# A helical minibinder against Acinetobacter MutT

The target is the mutator protein MutT from Acinetobacter, a member of the Nudix hydrolase family. Its site is a patch of strands bordered by loops, a helix and both ends of the chain. A 70-residue minibinder lies across it with two helices.

Target sequence: MQSHLSPIIGVGIMLINAQGEVLLGQRIKADETTTWCFPGGKIDQGESFSQAAARELLEETALNIDPQRLNAFCLLNNTSAQRCNSTVGLTVEIQALEGQQIQVTEPHIFSHWKWFAFDQLPAVLFAETGAMLDLWMQKDLAEHWSVYHIKY

Starting binder: PKTRREEFNELVREMEEIVQSFLRAIAELEEDGDDDDDEDDDEAMERLYQQLQDAFDALIRVAEGRRRRR

Co-folded model of the target and the binder:
């Protein structure tokens, strides 16, 4: 079967609560290894990265966030991928009341959402999620990640 | 002088423009390529993907050069 390598150009959203925890979802998509992953997805034509992030949050978690609150903190490119694989990481701090709005909206992709302290992250992370978390925590990344970031 | 945040936001906007130009080019290429199997369209698509990759890499290298003053 001939492989057509479409680019992946997407966003990943690091939601941080008042306790300093990050939201991850257990990704249970068929034929994939189960991993923990940020909310996120591909950018659509006509969207800024913040608009795409707000849309993906609404679609995946039911959380309605003004795009202006979402701040890009990193740009990632996976140079070892067989196709263009680029991700923008965005972050926002949310209030307890906002956290209560979070729901599983796509149960065939994400089984549930859970808050993790940064020193208790799950072992098996989606590749881009793991890279963004390592970057946020000022850890070294594997050489195949081409990155630019800003500290908040 | 610009803050680090302002420089980063400008970089993000430059990348948004590149991505949107690329997505428009993809959409136009798919509209012209009906249900015919056309290897010229596949080659054009591959060139667009490579151009996007090269643009990201170039922009990131420039931003890294500005940050790494030694």
């Amino acid at each position: 079967m001939q492989s057509h390598l479409s680019p992946i150009i997407g966003v990943g959203i690091m939601l941080i609560n008042a306790q300093g925890e990050v939201l991850l979802g257990q990704r249970i998509k068929a034929d994939e290894t189960t991993t923990w992953c940020f909310p996120g997805g591909k950018i659509d034509q006509g969207e800024s990265f913040s608009q795409a992030a707000a849309r993906e949050l609404l679609e995946e978690t039911a959380l309605n966030i003004d795009p202006q609150r979402l701040n890009a903190f990193c740009l990632l490119n996976n140079t070892s991928a067989q196709r263009c694989n680029s991700t923008v990481g965005l972050t926002v701090e949310i209030q307890a009341l906002e956290g209560q709005q979070i729901q599983v909206t796509e149960p065939h992709i994400f089984s549930h959402w859970k808050w993790f302290a940064f020193d208790q992250l799950p072992a098996v992370l989606f590749a881009e999620t793991g890279a963004m978390l390592d970057l946020w925590m000022q850890k070294d990344l594997a050489e195949h990640w081409s990155v630019y970031h800003i500290k908040y | 002088p610009k803050t680090r945040r302002e420089e980063f936001n400008e970089l993000v906007r430059e990348m948004e423009e590149i991505v949107q130009s690329f997505l428009r080019a993809i959409a136009e290429l798919e509209e012209d390529g009906d249900d015919d199997d056309d290897e010229d369209d596949d080659e054009a698509m591959e060139r667009l993907y490579q151009q996007l990759q090269d643009a990201f890499d170039a922009l990131i290298r420039v931003a890294e050069g500005r940050r790494r003053r030694r």

Every structure and outcome here is a computed prediction, with nothing measured at the bench. Each trial alters the running best, initially the starting binder, and substitutions carry forward only when the variant ranks higher.

## Helix 2 and the target's chain ends

Trial 1 changes D to E at position 42, D to V at position 57 and E to P at position 64. The ranking is essentially unchanged. Binder E42 sits more firmly against target H4, V57 replaces a hydrogen bond to target N77 with simple packing, and P64 meets target Y148 through a backbone hydrogen bond. These exchanges may cancel, or each may matter little.

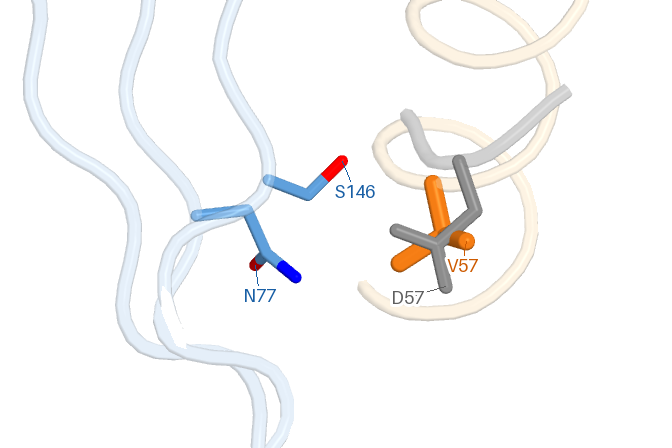
D to V at position 57 beside target N77 and S146, with the old side chain gray, the new one orange and target residues blue. These views use one predicted model apiece and draw its polar contacts as dashes; only those that persist from model to model count as bonds in the text.

Trial 2 makes D to E at position 42 alone, and predicted binding holds level. Where aspartate only grazes target H4, the longer glutamate rests against it and forms a hydrogen bond. Binder R67 meanwhile loses its packing against target Y148, which may offset any gain.

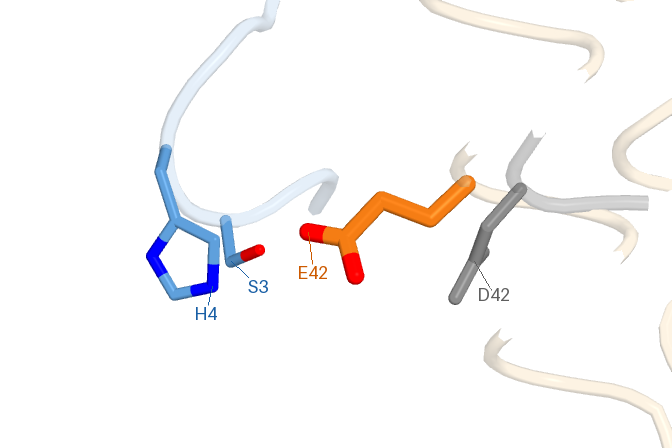
D to E at position 42, near target S3 and H4.

## The middle of helix 1

Trial 3 combines E to D at position 16, F to L at position 22 and L to I at position 23. The set is predicted to destabilize the complex severely. Beforehand, binder E16 lies against target S48 and F49 and hydrogen-bonds to the F49 backbone, binder L23 touches target Q45, and binder F22 has no consistent partner. The variant cannot be placed reliably, so contacts cannot identify the cause.

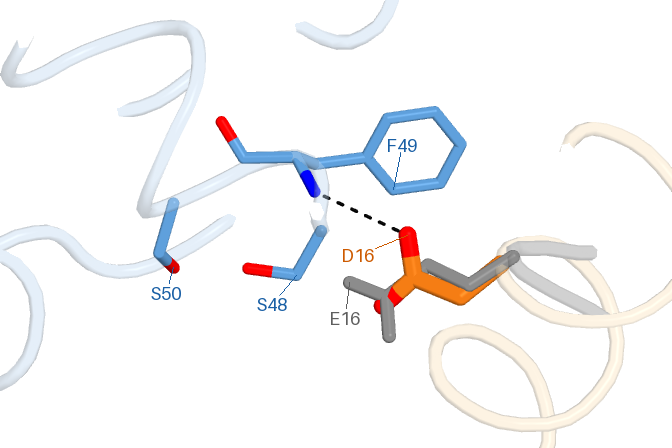
E to D at position 16, with target S48, F49 and S50.

Trial 4 changes E to Y at position 16, F to L at position 56 and E to M at position 64. It ranks alongside the running best. Binder Y16 gives up the backbone hydrogen bond and lies against target E47 and S48, suggesting that this bond is replaceable. On helix 2, the smaller L56 only brushes target S86 and N77, while M64 maintains contact with target Y148.

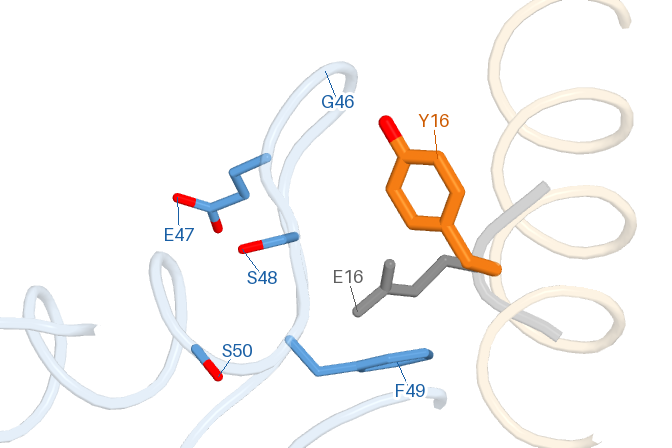
E to Y at position 16, beside target E47, S48 and F49.

## The strand surface and its flanking loops

Trial 5 changes Q to L at position 53 and E to I at position 64. The pair is predicted to strengthen binding, and the variant becomes the running best. Binder Q53 hydrogen-bonds to target N77 and touches C84, whereas leucine simply leans on N77. Binder position 64 lets go of target Y148. The whole binder shifts, bringing its F8 against target K151 and Y152 and its M15 against target I150. This new seating may explain the gain, though neither substitution can be credited separately.

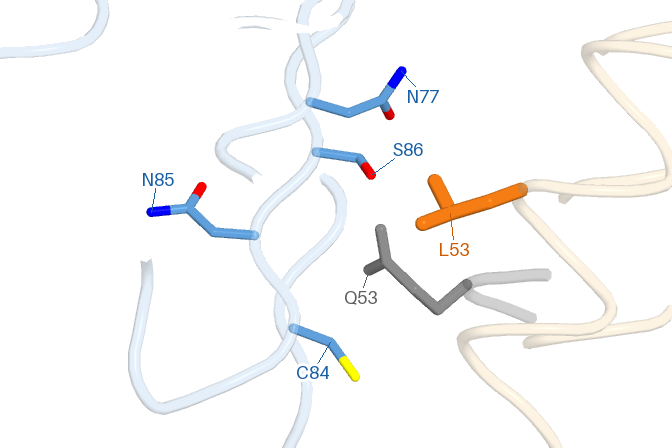
Q to L at position 53, among target N77, C84, N85 and S86.

Trial 6 pairs F to L at position 22 with L to R at position 23, and ranks far lower. In the shifted running best, binder F22 covers target P7 and I9, and binder L23 meets target I43 and Q45. No dependable arrangement emerges for the variant. Removing a ring and adding a charge over this largely nonpolar patch is a plausible cause.

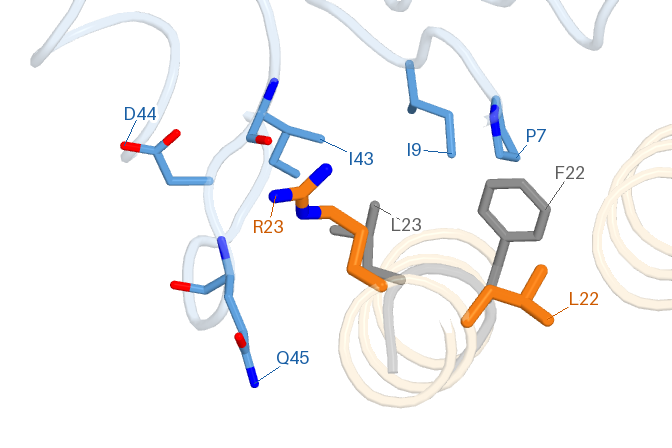
L to R at position 23 and F to L at position 22, with target P7, I9, I43 and Q45.

Trial 7 changes E to S at position 30 and I to R at position 60. Together they are predicted to weaken binding. The short serine loses the glutamate's hydrogen bond to target S6. Arginine bonds to target S146 but abandons the isoleucine's nonpolar contact with target Y148. Either loss could be responsible.

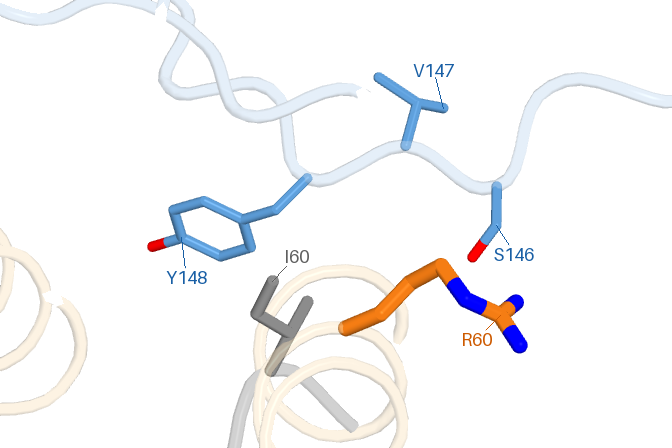
I to R at position 60 near target S146 and Y148, with the old binder laid onto the new pose.

Trial 8, Y to R at position 49 in helix 2, is predicted to destabilize the complex. The binder's tyrosine nestles against target C84 and N85, hydrogen-bonding to the N85 backbone and to S86. Arginine instead reaches the backbone of target H4 and L5, and the binder shifts. A rigid ring with a hydroxyl tip appears to suit this spot better than a flexible, charged chain.

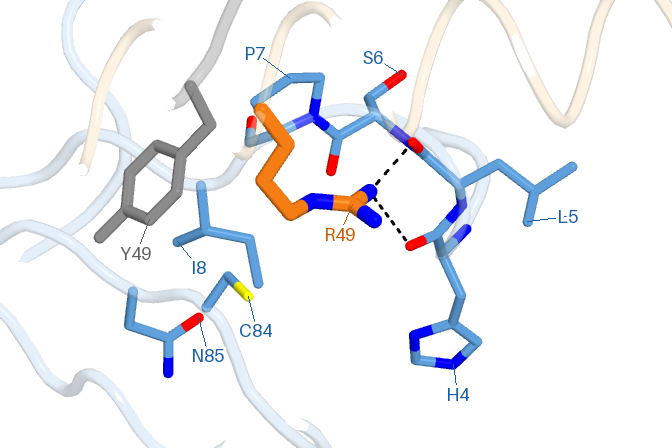
Y to R at position 49, with target H4, L5, P7, C84 and N85.

Trial 9 changes N to D at position 9, D to E at position 42 and E to M at position 46. The variant ranks higher, so all three carry forward. Binder position 9 stays clear of the target, while E42 gains hydrogen bonds to target H4 and the L5 backbone. Methionine settles against target P7 and C84, a nonpolar surface that the glutamate at position 46 hardly engages. Although E42 alone is neutral in trial 2, that precedes the binder's shift, so the credit remains unresolved.

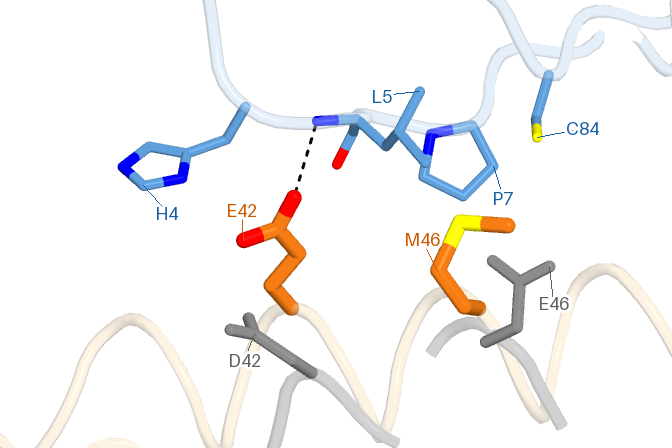
D to E at position 42 and E to M at position 46, with target H4, L5, P7 and C84.

Trial 10 changes F to E at position 56 and is predicted to weaken binding. Both side chains touch target L75, and glutamate adds a hydrogen bond to target N77. That bond probably cannot repay the cost of removing a ring and drawing a carboxylate out of water beside a leucine.

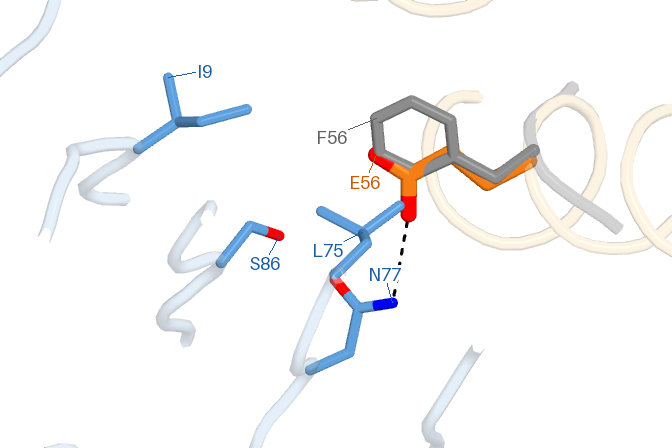
F to E at position 56, among target I9, L75, N77 and S86.

## Helix 1, from the target's C-terminal tail to its F49 patch

Trial 11 changes F to I at position 8. This is predicted to stabilize the complex and joins the running best. Isoleucine keeps the phenylalanine's contacts with target I150 and Y152 but leaves K151, whose backbone now accepts a hydrogen bond from binder R4. Binder L11 also reaches target Y148, although binder D57 loses its bond there. The smaller hydrophobic side chain may let helix 1 fit the tail more closely.

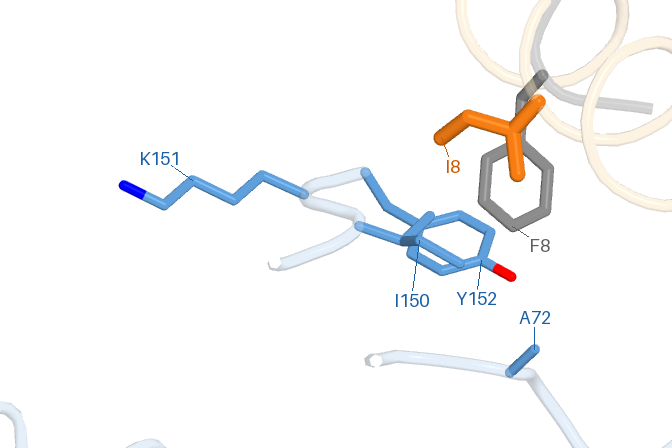
F to I at position 8, with target A72, I150, K151 and Y152.

Trial 12 changes V to I at position 12, M to L at position 15 and I to K at position 64. Predicted binding scarcely moves. Binder I12 and L15 both preserve nonpolar contact with target F49, which may explain the tolerance. Position 15 loses target L75, while the lysine lies along target Y148.

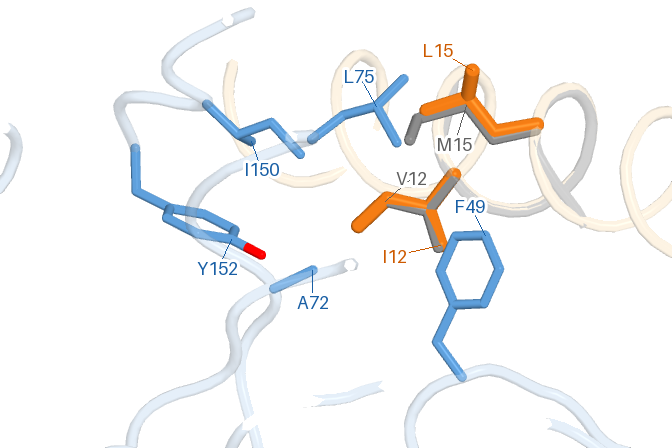
M to L at position 15 and V to I at position 12, with target F49, A72 and L75.

Trial 13 combines E to K at position 16, V to N at position 19 and A to D at position 27. These are predicted to weaken binding sharply. In the running best, binder V19 sits among target I9, I43 and F49, binder E16 bonds to the F49 backbone, and binder A27 skims target Q45. A polar amide in that hydrophobic cluster could be costly, as could the charge reversal, but the variant's placement is too uncertain to tell.

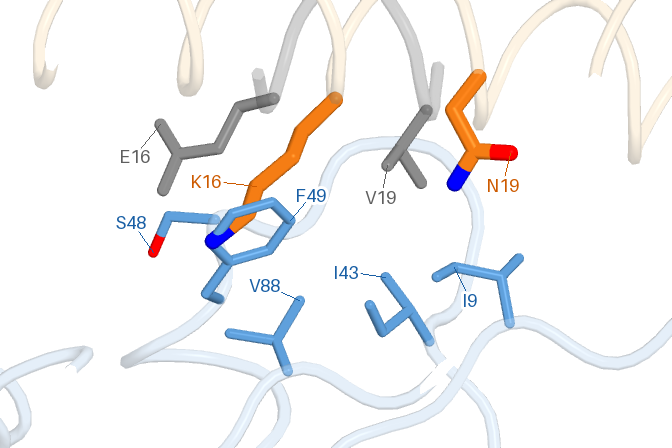
V to N at position 19 and E to K at position 16 near target I9, I43, S48 and F49, with the variant laid onto the earlier design's pose.

## Around target L75 and out to the rim

Trial 14 changes D to P at position 37, D to A at position 54 and F to E at position 56. It ranks far lower than the running best. Binder E56 again touches target L75 and bonds to N77, while binder M46 loses target C84 and binder Y49 loses packing against target P7 and N85. Positions 37, in the binder's loop, and 54, in helix 2, make no lasting target contact before or after, so contacts leave their role unexplained.

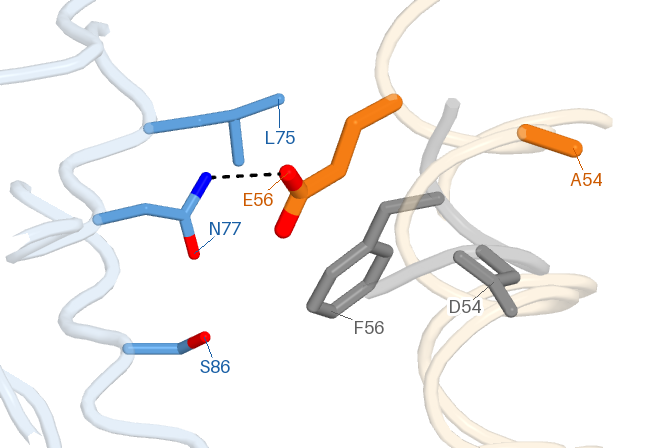
F to E at position 56 and D to A at position 54, with target L75, N77 and S86.

Trial 15 changes E to R at position 43, F to E at position 56 and D to G at position 57. The combination is predicted to destabilize the complex. Only position 56 engages the target, again putting a charge beside its L75, and binder M45 and M46 slip from target P7 and C84 respectively. Glycine might also loosen helix 2.

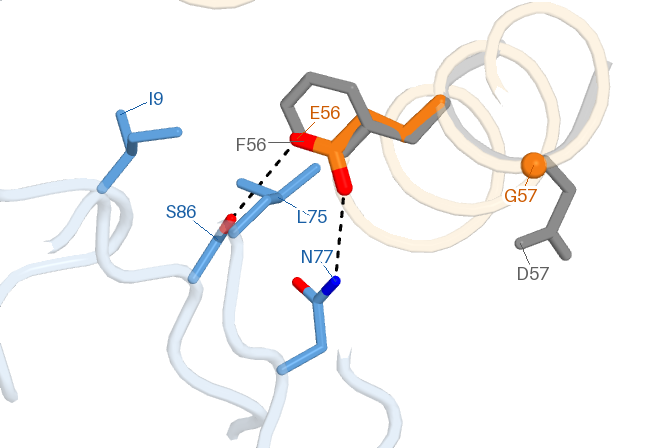
F to E at position 56 and D to G at position 57, with target I9, L75, N77 and S86.

Trial 16 pairs V to I at position 12 with M to I at position 45, leaving the ranking about where it is. Binder I12 adds target A72 to its contact with target F49, while binder I45 keeps target P7 but releases S6. Both positions seem to accept modest changes in hydrophobic shape.

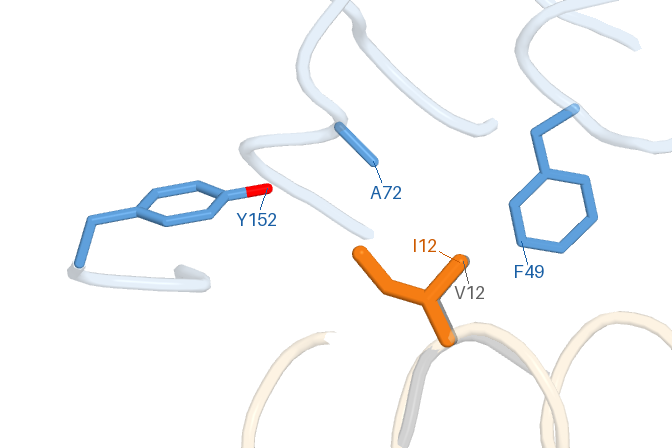
V to I at position 12, with target F49, A72 and Y152.

Trial 17 makes F to E at position 56 alone, now on the binder carrying I8. It ranks lower. The hydrogen bond to target N77 reappears, but binder V19, M46 and Y49 lose target I43, C84 and P7 respectively, and new contacts elsewhere evidently do not compensate. Given that leucine is tolerated in trial 4, charge is a likelier culprit than loss of the ring, although that comparison involves other substitutions and an earlier seating.

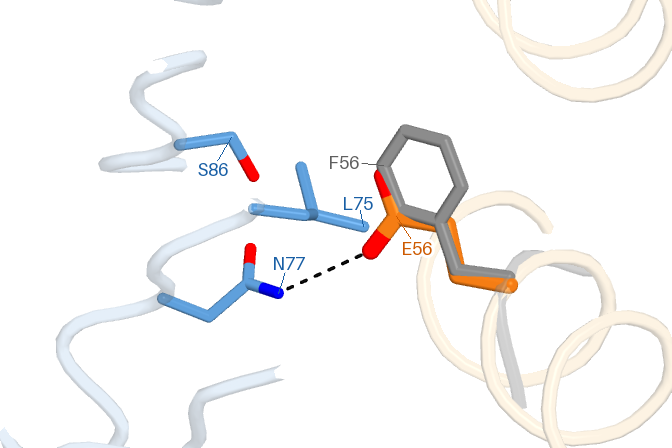
F to E at position 56, beside target L75, N77 and S86.

Trial 18 changes R to I at position 4, with no appreciable effect on predicted binding. Near the start of helix 1, arginine bonds to the backbone of target K151 and rests on Y152, whereas isoleucine only grazes Y152. That peripheral hydrogen bond therefore seems to contribute little, and is unlikely to explain trial 11 by itself.

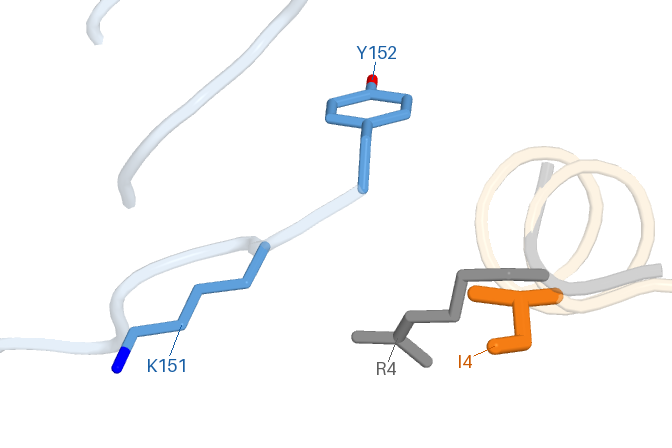
R to I at position 4, beside target K151 and Y152.

## The interface as a whole

The best design comes from trial 11 and ranks far higher than the start. It carries F to I at position 8, N to D at position 9, D to E at position 42, E to M at position 46, Q to L at position 53 and E to I at position 64.

Final binder: PKTRREEIDELVREMEEIVQSFLRAIAELEEDGDDDDDEDDEEAMMRLYQQLLDAFDALIRVAIGRRRRR

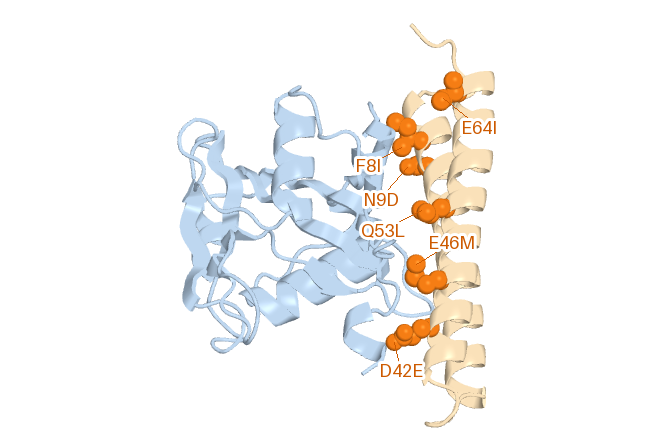
The final complex, with the target pale blue, the binder pale orange and side chains that differ from the start as orange spheres.

The predictions favor a hydrophobic stripe along binder helix 1. Isoleucine is preferred to phenylalanine at position 8, against target I150 and Y152. Positions 12 and 15 accept similar nonpolar side chains over target F49, and binder V19, F22 and L23 cover the patch formed by target P7, I9 and I43. Alongside them, binder E16 and the untested Q20 hydrogen-bond to the target's backbone.

On helix 2, they favor tyrosine at position 49 against target C84, N85 and S86, and a nonpolar residue at 56 over target L75. Hydrophobic side chains at 45, 46, 53 and 60 and glutamate at 42 complete that face, although their support comes from combined substitutions.

The changes to avoid are glutamate at 56, arginine at 49 and disruption of the cluster at 19, 22 and 23, where every combination tried ranks far lower. In these models, a new hydrogen bond seldom makes up for lost hydrophobic packing.